# Mutating a minibinder against a putative pre-16S rRNA nuclease

The target was the putative pre-16S rRNA nuclease from the Rickettsiales endosymbiont of Stachyamoeba lipophora.

Target sequence: MSLRIIVIYQDLENFKKLISLGPLIGLDIGKKKIGISISNKDLNLASPLEVIDATDLDSLHVIIQAYQPTGMIVGWPVSLDNQETEGCKFIMKVVEKINLHLNLPCFLFDERFTSKIANNFLMEFDFSRKKRHARDDKIAANILLSNFLDFFHNSV

Starting binder sequence: MSDEELRALPEEEKLRLARQIARAALRHIGGGLDEEDRREARRILMRMFGSPSAPDVFFEVMDAQ

The predicted pose of the binder on its target:
Amino acid sequence: MSLRIIVIYQDLENFKKLISLGPLIGLDIGKKKIGISISNKDLNLASPLEVIDATDLDSLHVIIQAYQPTGMIVGWPVSLDNQETEGCKFIMKVVEKINLHLNLPCFLFDERFTSKIANNFLMEFDFSRKKRHARDDKIAANILLSNFLDFFHNSV
Amino acid sequence: MSDEELRALPEEEKLRLARQIARAALRHIGGGLDEEDRREARRILMRMFGSPSAPDVFFEVMDAQ
């Protein structure tokens, strides 16, 4: 029986020691769907990439092989009182499944460190646009990764 | 911050936040908003800030080249 080393980070300084260049892959992990975004190699721009079924991790591994990211950024929904939610437990199980074969560094990004006002506008505006246009869930993953890149460079 | 708290802000702060929102919207959505998108963005910003200047500043940033 062999142990797989899973490298999970919540401390930016330790994660920065592993990451000099991208791309980074952003994951908005839900129970039905996973939204996917990708950064450039210089870590200053994020782009929406794809939405997959949460059960279709083979498609995710194909994307990871194609882009060869140096790390994963995963949304981490702690409550306002700093308690881990059931969503956090679910997300950890998915990350462990993704990393069974990869040893890809993973940063759990608590979005409470970002501007909630801009995010709230974007979520509401994007929801209204989806009513008029085909639904596109990869925007959430792109917001996540873009906010992380700002956090990564600004250490706020 | 609730809409009530946003509406109570000084006008200069509302405009600063509207610019911040516009820059985030450019980054994540891009330009090229159709007429209905623009109407909806105006509705949301009016609800949030209670100031007609907030959507005007938002569009000033969104429309810059």
């Amino acid at each position: 029986m062999s142990l797989r080393i899973i490298v999970i980070y919540q401390d930016l300084e330790n994660f920065k020691k592993l990451i000099s260049l991208g791309p980074l892959i952003g994951l908005d992990i839900g129970k039905k769907k996973i939204g996917i975004s990708i950064s450039n190699k210089d870590l200053n721009l994020a782009s929406p990439l794809e939405v997959i079924d949460a059960t279709d991790l083979d498609s995710l591994h194909v994307i990871i092989q194609a882009y060869q990211p140096t790390g994963m950024i995963v949304g981490w929904p702690v409550s306002l009182d700093n308690q881990e939610t059931e969503g956090c437990k679910f997300i950890m199980k998915v990350v462990e499944k993704i990393n069974l074969h990869l040893n890809l560094p993973c940063f759990l990004f608590d979005e409470r460190f970002t501007s909630k006002i801009a995010n709230n506008f974007l979520m509401e505006f994007d929801f209204s646009r989806k009513k008029r246009h085909a639904r596109d869930d990869k925007i959430a993953a792109n917001i996540l990764l873009s906010n992380f890149l700002d956090f990564f460079h600004n250490s706020v | 911050m609730s809409d009530e708290e946003l509406r109570a802000l000084p006008e200069e702060e509302k405009l600063r936040l509207a610019r911040q929102i516009a820059r985030a919207a450019l980054r994540h959505i891009g330009g090229g908003l159709d007429e209905e998108d623009r109407r909806e963005a105006r509705r949301i910003l009016m609800r949030m800030f209670g100031s007609p200047s907030a959507p005007d500043v938002f569009f000033e940033v969104m429309d810059a080249q």

All structures and binding effects below were computed, and none was measured.

## 1. Design I29L

Ile29, in helix 2 of the binder, rested against target Leu122 and Phe125 and was changed to leucine. In the I29L variant, the binder's predicted hold on the target was essentially unchanged. The variant could not be placed reliably, so its contacts were uncertain. Leucine's similar size and hydrophobicity may have made it an even trade. The starting sequence remained the working design.

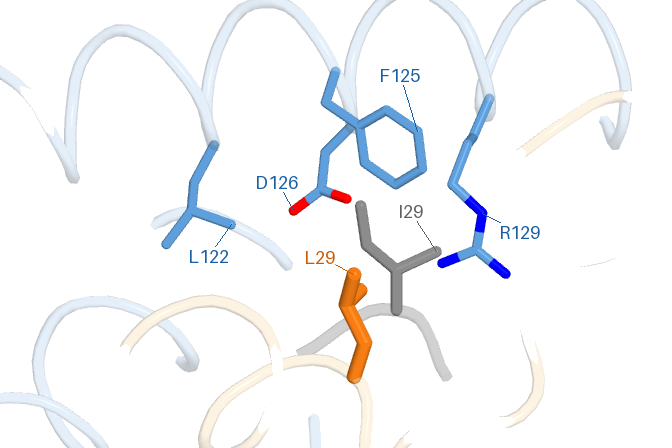
Binder mutation I29L, with the old side chain in gray, the new one in orange, and target Leu122, Phe125, Asp126 and Arg129 in blue. Dashes in these pictures mark polar contacts in a single prediction; only those that persist from model to model count as bonds in the text.

## 2. Design I29V

The same binder isoleucine, lying on target Leu122 and Phe125, was shortened to valine. For predicted binding to the target, I29V was inconsequential. The modelled arrangement was again uncertain, so the results only tentatively suggested that the exact aliphatic shape mattered little here. Ile29 was retained.

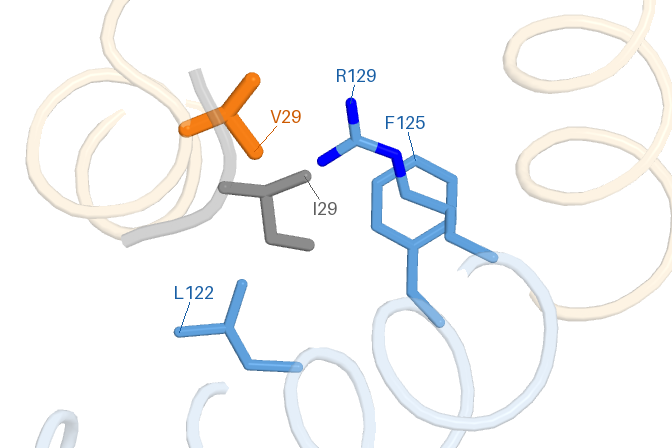
Binder mutation I29V beside target Leu122, Phe125 and Arg129.

## 3. Design A8R

Ala8, in binder helix 1, had no consistent contact with the target and was replaced by arginine. Binding was computed for A8R, which neither helped nor hurt appreciably. No dependable placement emerged, but the position probably lay too far from the target for the added charge to matter. The mutation was not kept.

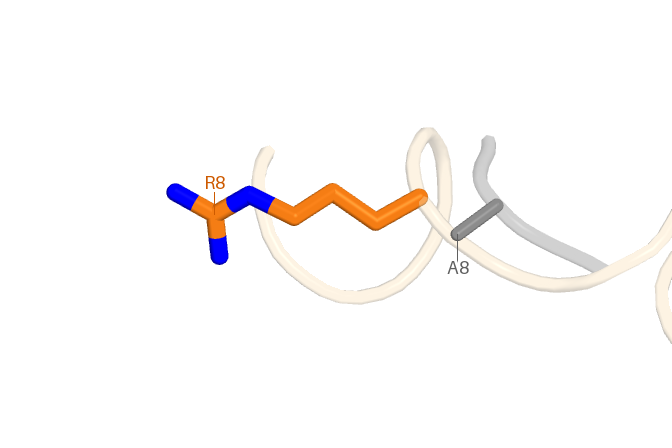
Binder mutation A8R, with no target residue near enough to be drawn.

## 4. Design L17H

Leu17, in binder helix 2, leaned on target Ile117 and was mutated to histidine. The L17H variant gave a gain in predicted affinity.

His17 still touched target Ile117. Farther along the helix, binder Arg27 gained a backbone-to-backbone hydrogen bond with target Ala46, while binder His28 lost its packing against target Ser146. A more polar residue at position 17 may have let the helix settle differently, although the local contact did not explain the gain. The variant became the working design.

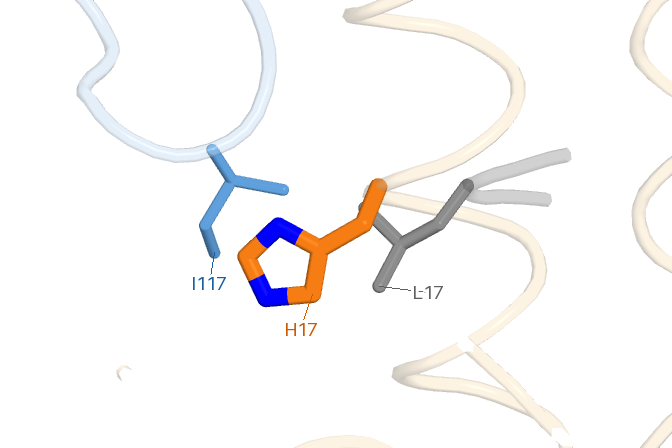
Binder mutation L17H next to target Ile117.

## 5. Design D37E

Asp37, in binder helix 3, lay against target Phe125 and Arg129 and formed a salt bridge with the arginine. Here its extension to glutamate was examined, and modelled binding was largely unaffected. Glu37 kept the salt bridge and the Phe125 contact, but no longer packed against Arg129. The negative charge seemed to matter more than side-chain length. Asp37 stayed in the working design.

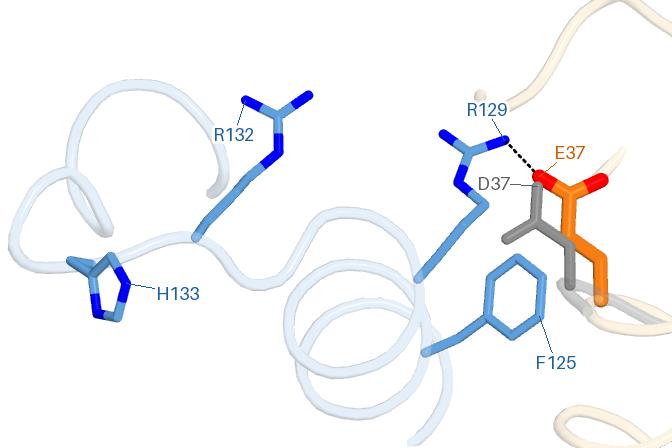
Binder mutation D37E among target Phe125, Arg129, Arg132 and His133.

## 6. Design H17S

The binder's recently introduced His17, in contact with target Ile117, was reduced to serine. Given H17S, the binder was expected to bind the target about as well as before.

Ser17 made no persistent contact with the target. Since histidine outperformed leucine and serine matched histidine, the earlier gain may have come from removing leucine or adding polarity, with little owed to the ring itself. His17 was retained.

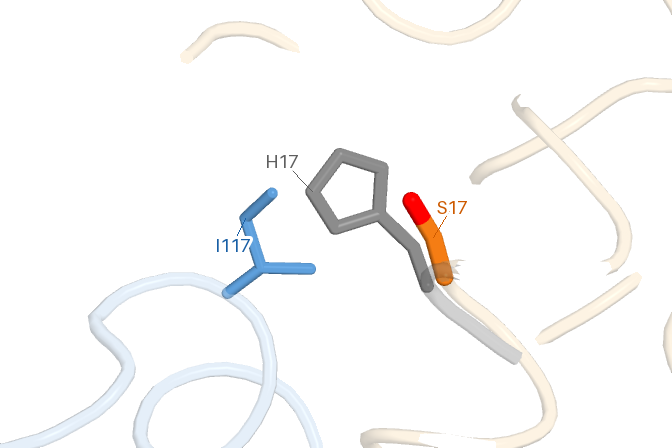
Binder mutation H17S next to target Ile117.

## 7. Design L26P

Leu26, in binder helix 2, only grazed target Leu45 and was changed to proline. In the L26P variant, the binder's predicted hold on the target was weaker. Its contacts could not be assigned with confidence. Proline lacks the backbone NH needed for helical hydrogen bonding, so it probably distorted the stretch that presented binder Arg27 and His28 to the target. The mutation was dropped.

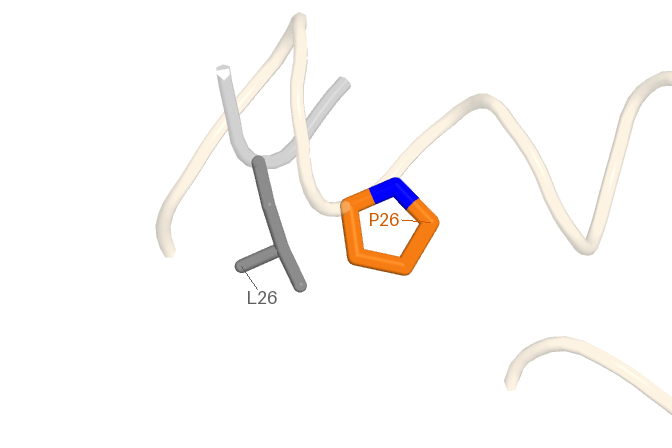
Binder mutation L26P, with no target residue close enough to appear.

## 8. Design I21V

Ile21, in binder helix 2, sat against target Ile117, Ala118 and Phe121 and was trimmed to valine. For computed binding, I21V was of little consequence.

Val21 reached the same hydrophobic patch, which likely explained why the smaller side chain sufficed. Elsewhere, binder Glu36 gained contact with target Arg132, and binder His28 lost a backbone hydrogen bond to target Asn142. The working design kept Ile21.

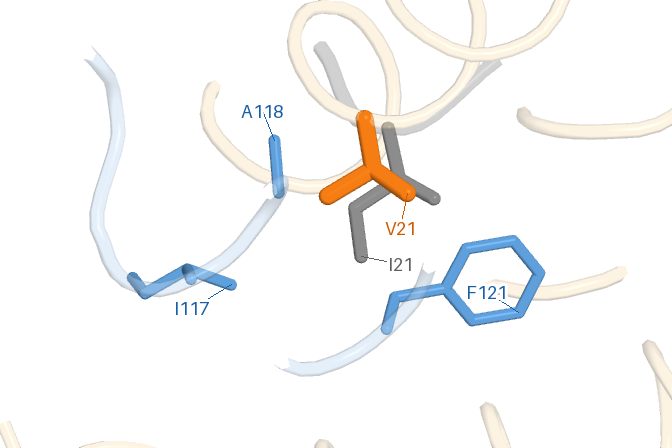
Binder mutation I21V with target Ile117, Ala118 and Phe121.

## 9. Design A41K

Ala41, in binder helix 3, touched target Phe121 and Phe125 and was replaced by lysine. Binding was modelled for A41K, which brought no clear help or harm.

Lys41 met the same rings, perhaps through the flexible hydrocarbon part of its side chain. Binder Arg23 gained a salt bridge with target Asp150, and binder Ile29 and Gly30 gained backbone hydrogen bonds with target Ala46 and Arg129, respectively. However, binder Ile29 and Leu33 came off target Phe125, and binder His28 lost its backbone bond to target Asn142. These shifts may have cancelled out, and Ala41 was retained.

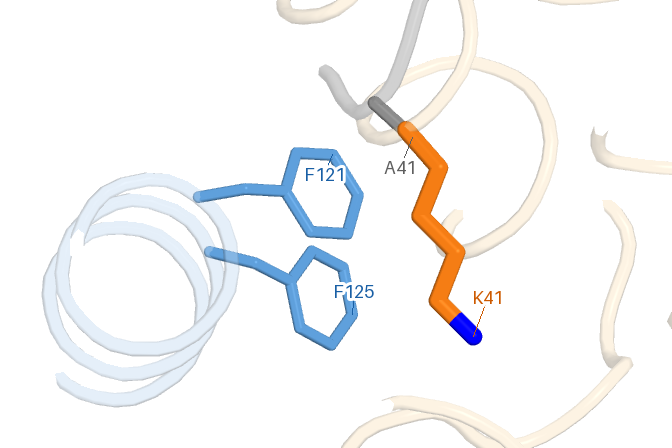
Binder mutation A41K beside target Phe121 and Phe125.

## 10. Design R43L

Arg43, in binder helix 3, formed a salt bridge with target Glu124 and was mutated to leucine. The R43L variant was roughly on a par with the working design in predicted affinity. Leu43 had no stable partner on the target. The lost bridge appeared dispensable, possibly because binder Arg47 could also pair with Glu124, as it had in the starting design. The mutation was not adopted.

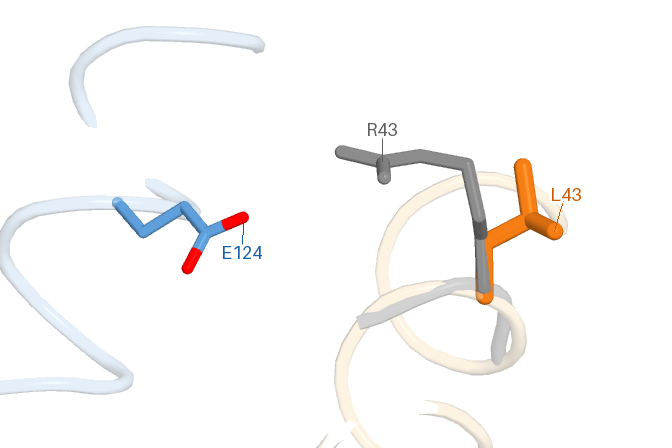
Binder mutation R43L near target Glu124.

## 11. Design F49I

Phe49, in binder helix 3, made only glancing contact with target Ile117. Here its replacement by isoleucine was examined, and predicted binding was greatly diminished.

The variant had no reliable bound arrangement, and so slight a contact did not explain so large a loss. The ring may have supported the binder's own core, holding its helices in a way that the smaller, β-branched isoleucine could not. Phe49 stayed.

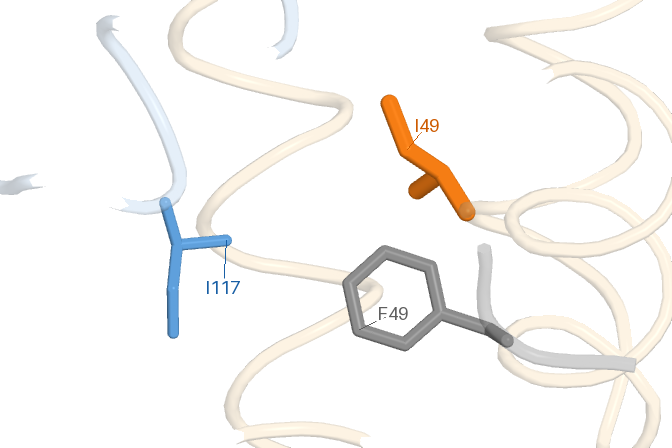
Binder mutation F49I near target Ile117, with the variant overlaid on the earlier design's pose.

## 12. Design A24L

Ala24, in binder helix 2, scarcely reached target Ala118 and Leu122 and was enlarged to leucine. Given A24L, the binder was predicted to bind the target far better.

Leu24 nestled against target Ala118, Leu122, Ser146 and Asn147, while binder Ile21 lost contact with target Ile117. Leucine probably filled a hollow between target helices that alanine had left open, burying more nonpolar surface. This variant, carrying L17H and A24L, became the working design.

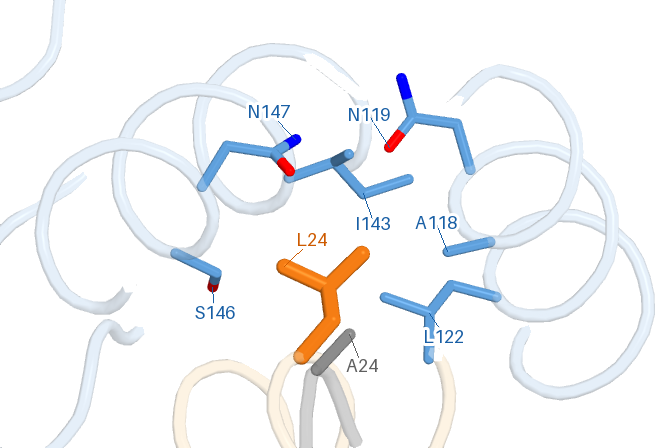
Binder mutation A24L among target Ala118, Asn119, Leu122, Ile143, Ser146 and Asn147.

## 13. Design L24F

Binder Leu24, seated against target Ala118, Leu122, Ser146 and Asn147, was changed to phenylalanine. In the L24F variant, the modelled hold on the target was much weaker.

Phe24 touched target Ala118, Asn119 and Leu122 but no longer Ser146 or Asn147. Binder Ile21 regained target Ile117, yet binder Arg27 lost its backbone bond with target Ala46 and its packing against target Ser146 and His153. The rigid ring likely fitted the hollow poorly and displaced the next turn of the helix. Leu24 was retained.

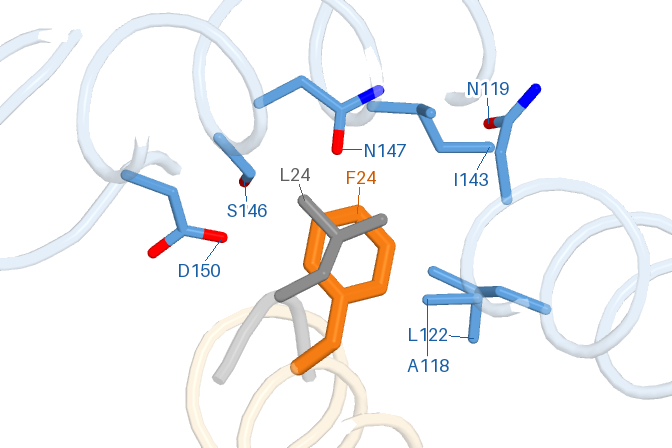
Binder mutation L24F with nearby target residues, including Ala118, Asn119, Leu122, Ser146 and Asn147.

## 14. Design L24K

Lysine next replaced binder Leu24 in its site between target Ala118, Leu122, Ser146 and Asn147. For predicted binding, L24K was very harmful.

Lys24 kept only Ala118 of those partners and formed a salt bridge with target Asp150. Binder Arg27 also paired with Asp150, but lost its backbone bond with target Ala46 and its contacts with Ser146 and His153. Binder Ile21 and Ala41 picked up target Ile117 and Phe121, respectively. The new charge pairs apparently could not repay the lost packing, and the mutation was discarded.

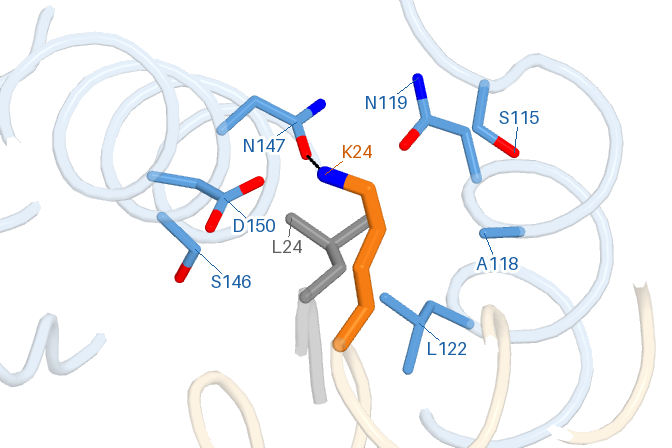
Binder mutation L24K with nearby target residues, including Ala118, Leu122, Ser146, Asn147 and Asp150.

## 15. Design L24R

Binder Leu24, with the same packing partners as before, was mutated to arginine. Binding was computed for L24R, which hurt it severely.

Arg24 lay against target Ala118, Leu122, Asn147 and Asp150 and hydrogen-bonded to Asn119 and Asn147, while binder Ala41 gained contact with target Phe121. These contacts alone did not explain the loss. Confining a large charged group and stripping away its water probably cost more than the new bonds returned. Taken together, the variants suggested a site suited to a medium-sized aliphatic residue, and Leu24 stayed.

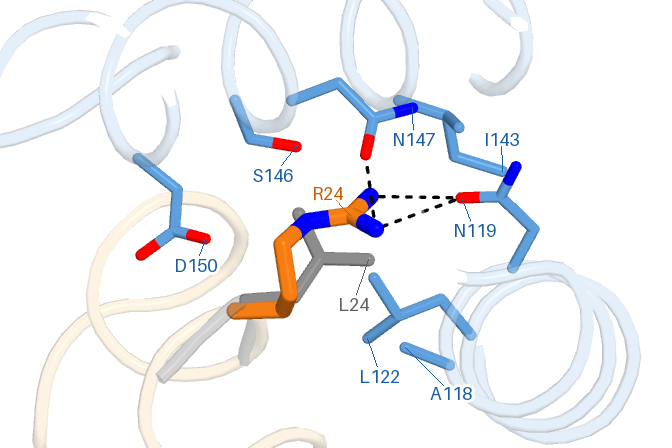
Binder mutation L24R with nearby target residues, including Ala118, Asn119, Leu122, Asn147 and Asp150.

## 16. Design R27K

Arg27, in binder helix 2, was changed to lysine. The arginine had stretched across target Ser146, Leu149, Asp150 and His153, with its backbone bonded to that of target Ala46. The R27K variant showed a large loss of predicted affinity.

Its position on the target was too uncertain to give contacts. Because lysine preserved the charge, the site probably depended on arginine's reach or its flat, hydrogen-bonding guanidinium group. The working design kept Arg27.

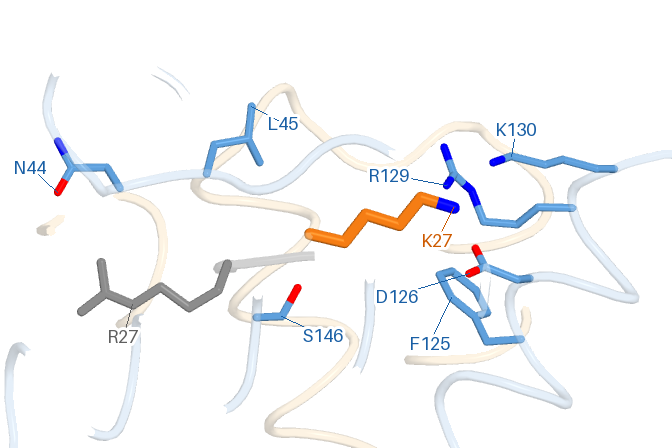
Binder mutation R27K overlaid on the earlier design's pose, with target Asn44, Leu45, Phe125, Asp126, Arg129, Lys130 and Ser146.

## 17. Design L45F

The binder's Leu45, in helix 3, rested on target Phe121. Here a change to phenylalanine was examined, and computed binding was practically unaffected. Phe45 touched the same target ring and found no further partner, so the extra bulk seemed to add nothing useful. The mutation was not carried forward.

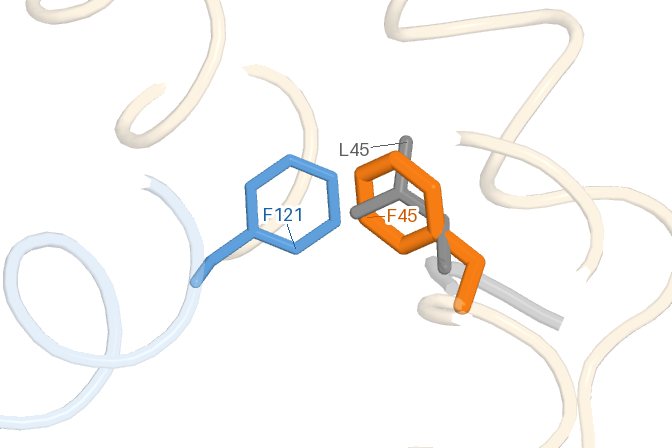
Binder mutation L45F beside target Phe121.

## 18. Design M48W

Met48, in binder helix 3, also contacted target Phe121 and was replaced by tryptophan. Given M48W, the binder was expected to bind the target much more strongly.

Trp48 spread over target Ile117, Asn120 and Phe121 and hydrogen-bonded to target Glu124, which lost its salt bridge with binder Arg43. The indole likely suited this mixed surface by covering its nonpolar part while offering an NH to the carboxylate. R43L had already suggested that the bridge was expendable. M48W joined the working design.

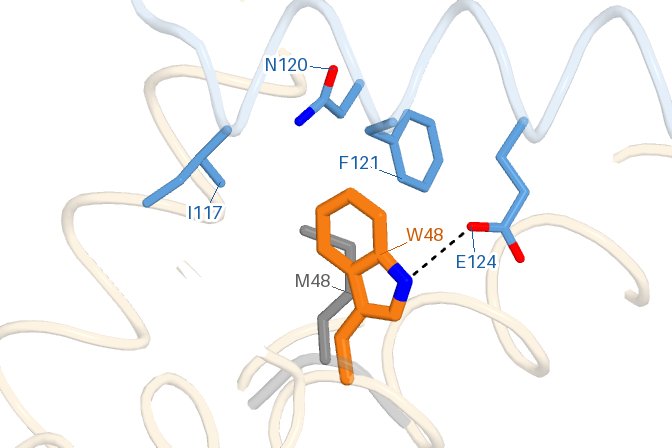
Binder mutation M48W with target Ile117, Asn120, Phe121 and Glu124.

## 19. Design A41H

Binder Ala41, which now packed only against target Phe125, was mutated to histidine. In the A41H variant, the binder's predicted hold on the target was weaker.

His41 touched both target Phe121 and Phe125, and binder Arg23 gained packing against target Asp150, but binder Phe58 lost contact with Phe121. A stiff, polar ring may have crowded this aromatic cluster where flexible lysine could adapt, although lysine had been tried in an earlier working design. Ala41 was retained.

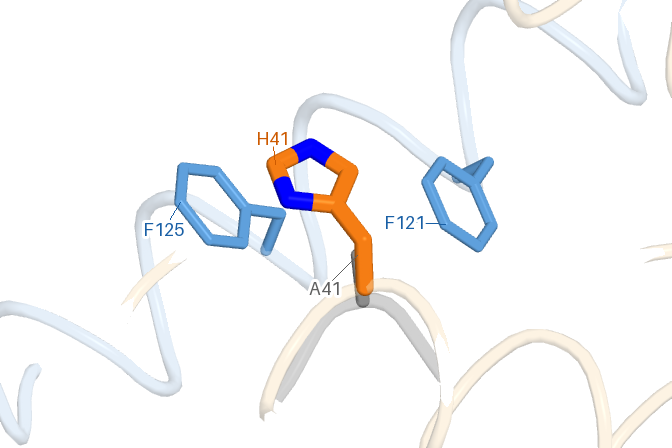
Binder mutation A41H beside target Phe121 and Phe125.

## The final design

The best design overall carried L17H, A24L and M48W. Its predicted binding was far better than that of the starting binder, and its interface was modelled with confidence.

Final binder sequence: MSDEELRALPEEEKLRHARQIARLALRHIGGGLDEEDRREARRILMRWFGSPSAPDVFFEVMDAQ

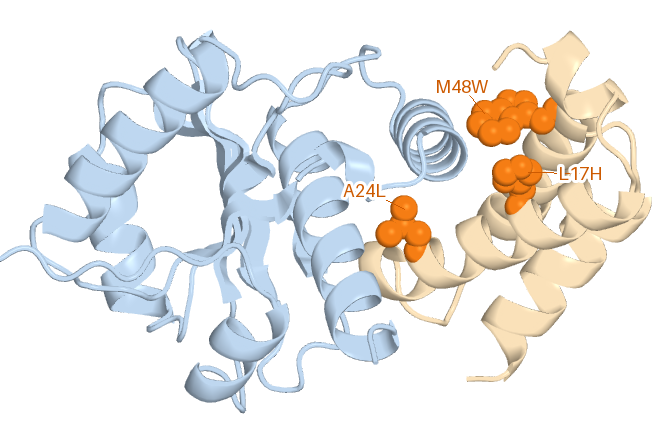
The whole final complex, with the target in pale blue, the binder in pale orange and the side chains changed by L17H, A24L and M48W as orange spheres.

## What this target wants from a binder

The predictions favored hydrophobic coverage of the target helix bearing Ile117, Ala118, Phe121, Leu122 and Phe125. The largest gains came from leucine at binder position 24, which reached across to target Ser146 and Asn147, and tryptophan at position 48, which combined broad packing with a hydrogen bond to target Glu124. Binder Ile21, Ile29, Ala41, Ile44, Leu45 and Phe58 completed this face, and similar hydrophobic residues were tolerated at 21, 45 and, less certainly, 29.

Around that face, the predictions favored a polar residue at binder position 17 and arginine at 27. In the final model, Arg27 bonded to target Asn44 and Ala46 and lay along target Ser146, Leu149, Asp150 and His153. Either acidic residue served at binder position 37, opposite target Arg129. Other polar links were present but never tested directly: binder His28 with target Asp126 and Asn142, and binder Arg23, Glu40 and Arg47 with target Asp150, Ser128 and Glu124, respectively.

The predictions disfavored phenylalanine or a positive charge at binder position 24, lysine at 27 and histidine at 41. They also disfavored proline at 26 and isoleucine at 49, positions that hardly met the target but probably maintained the binder's shape. Added contacts alone did not ensure better predicted binding, which seemed to require side chains matched to each site in size, shape and polarity.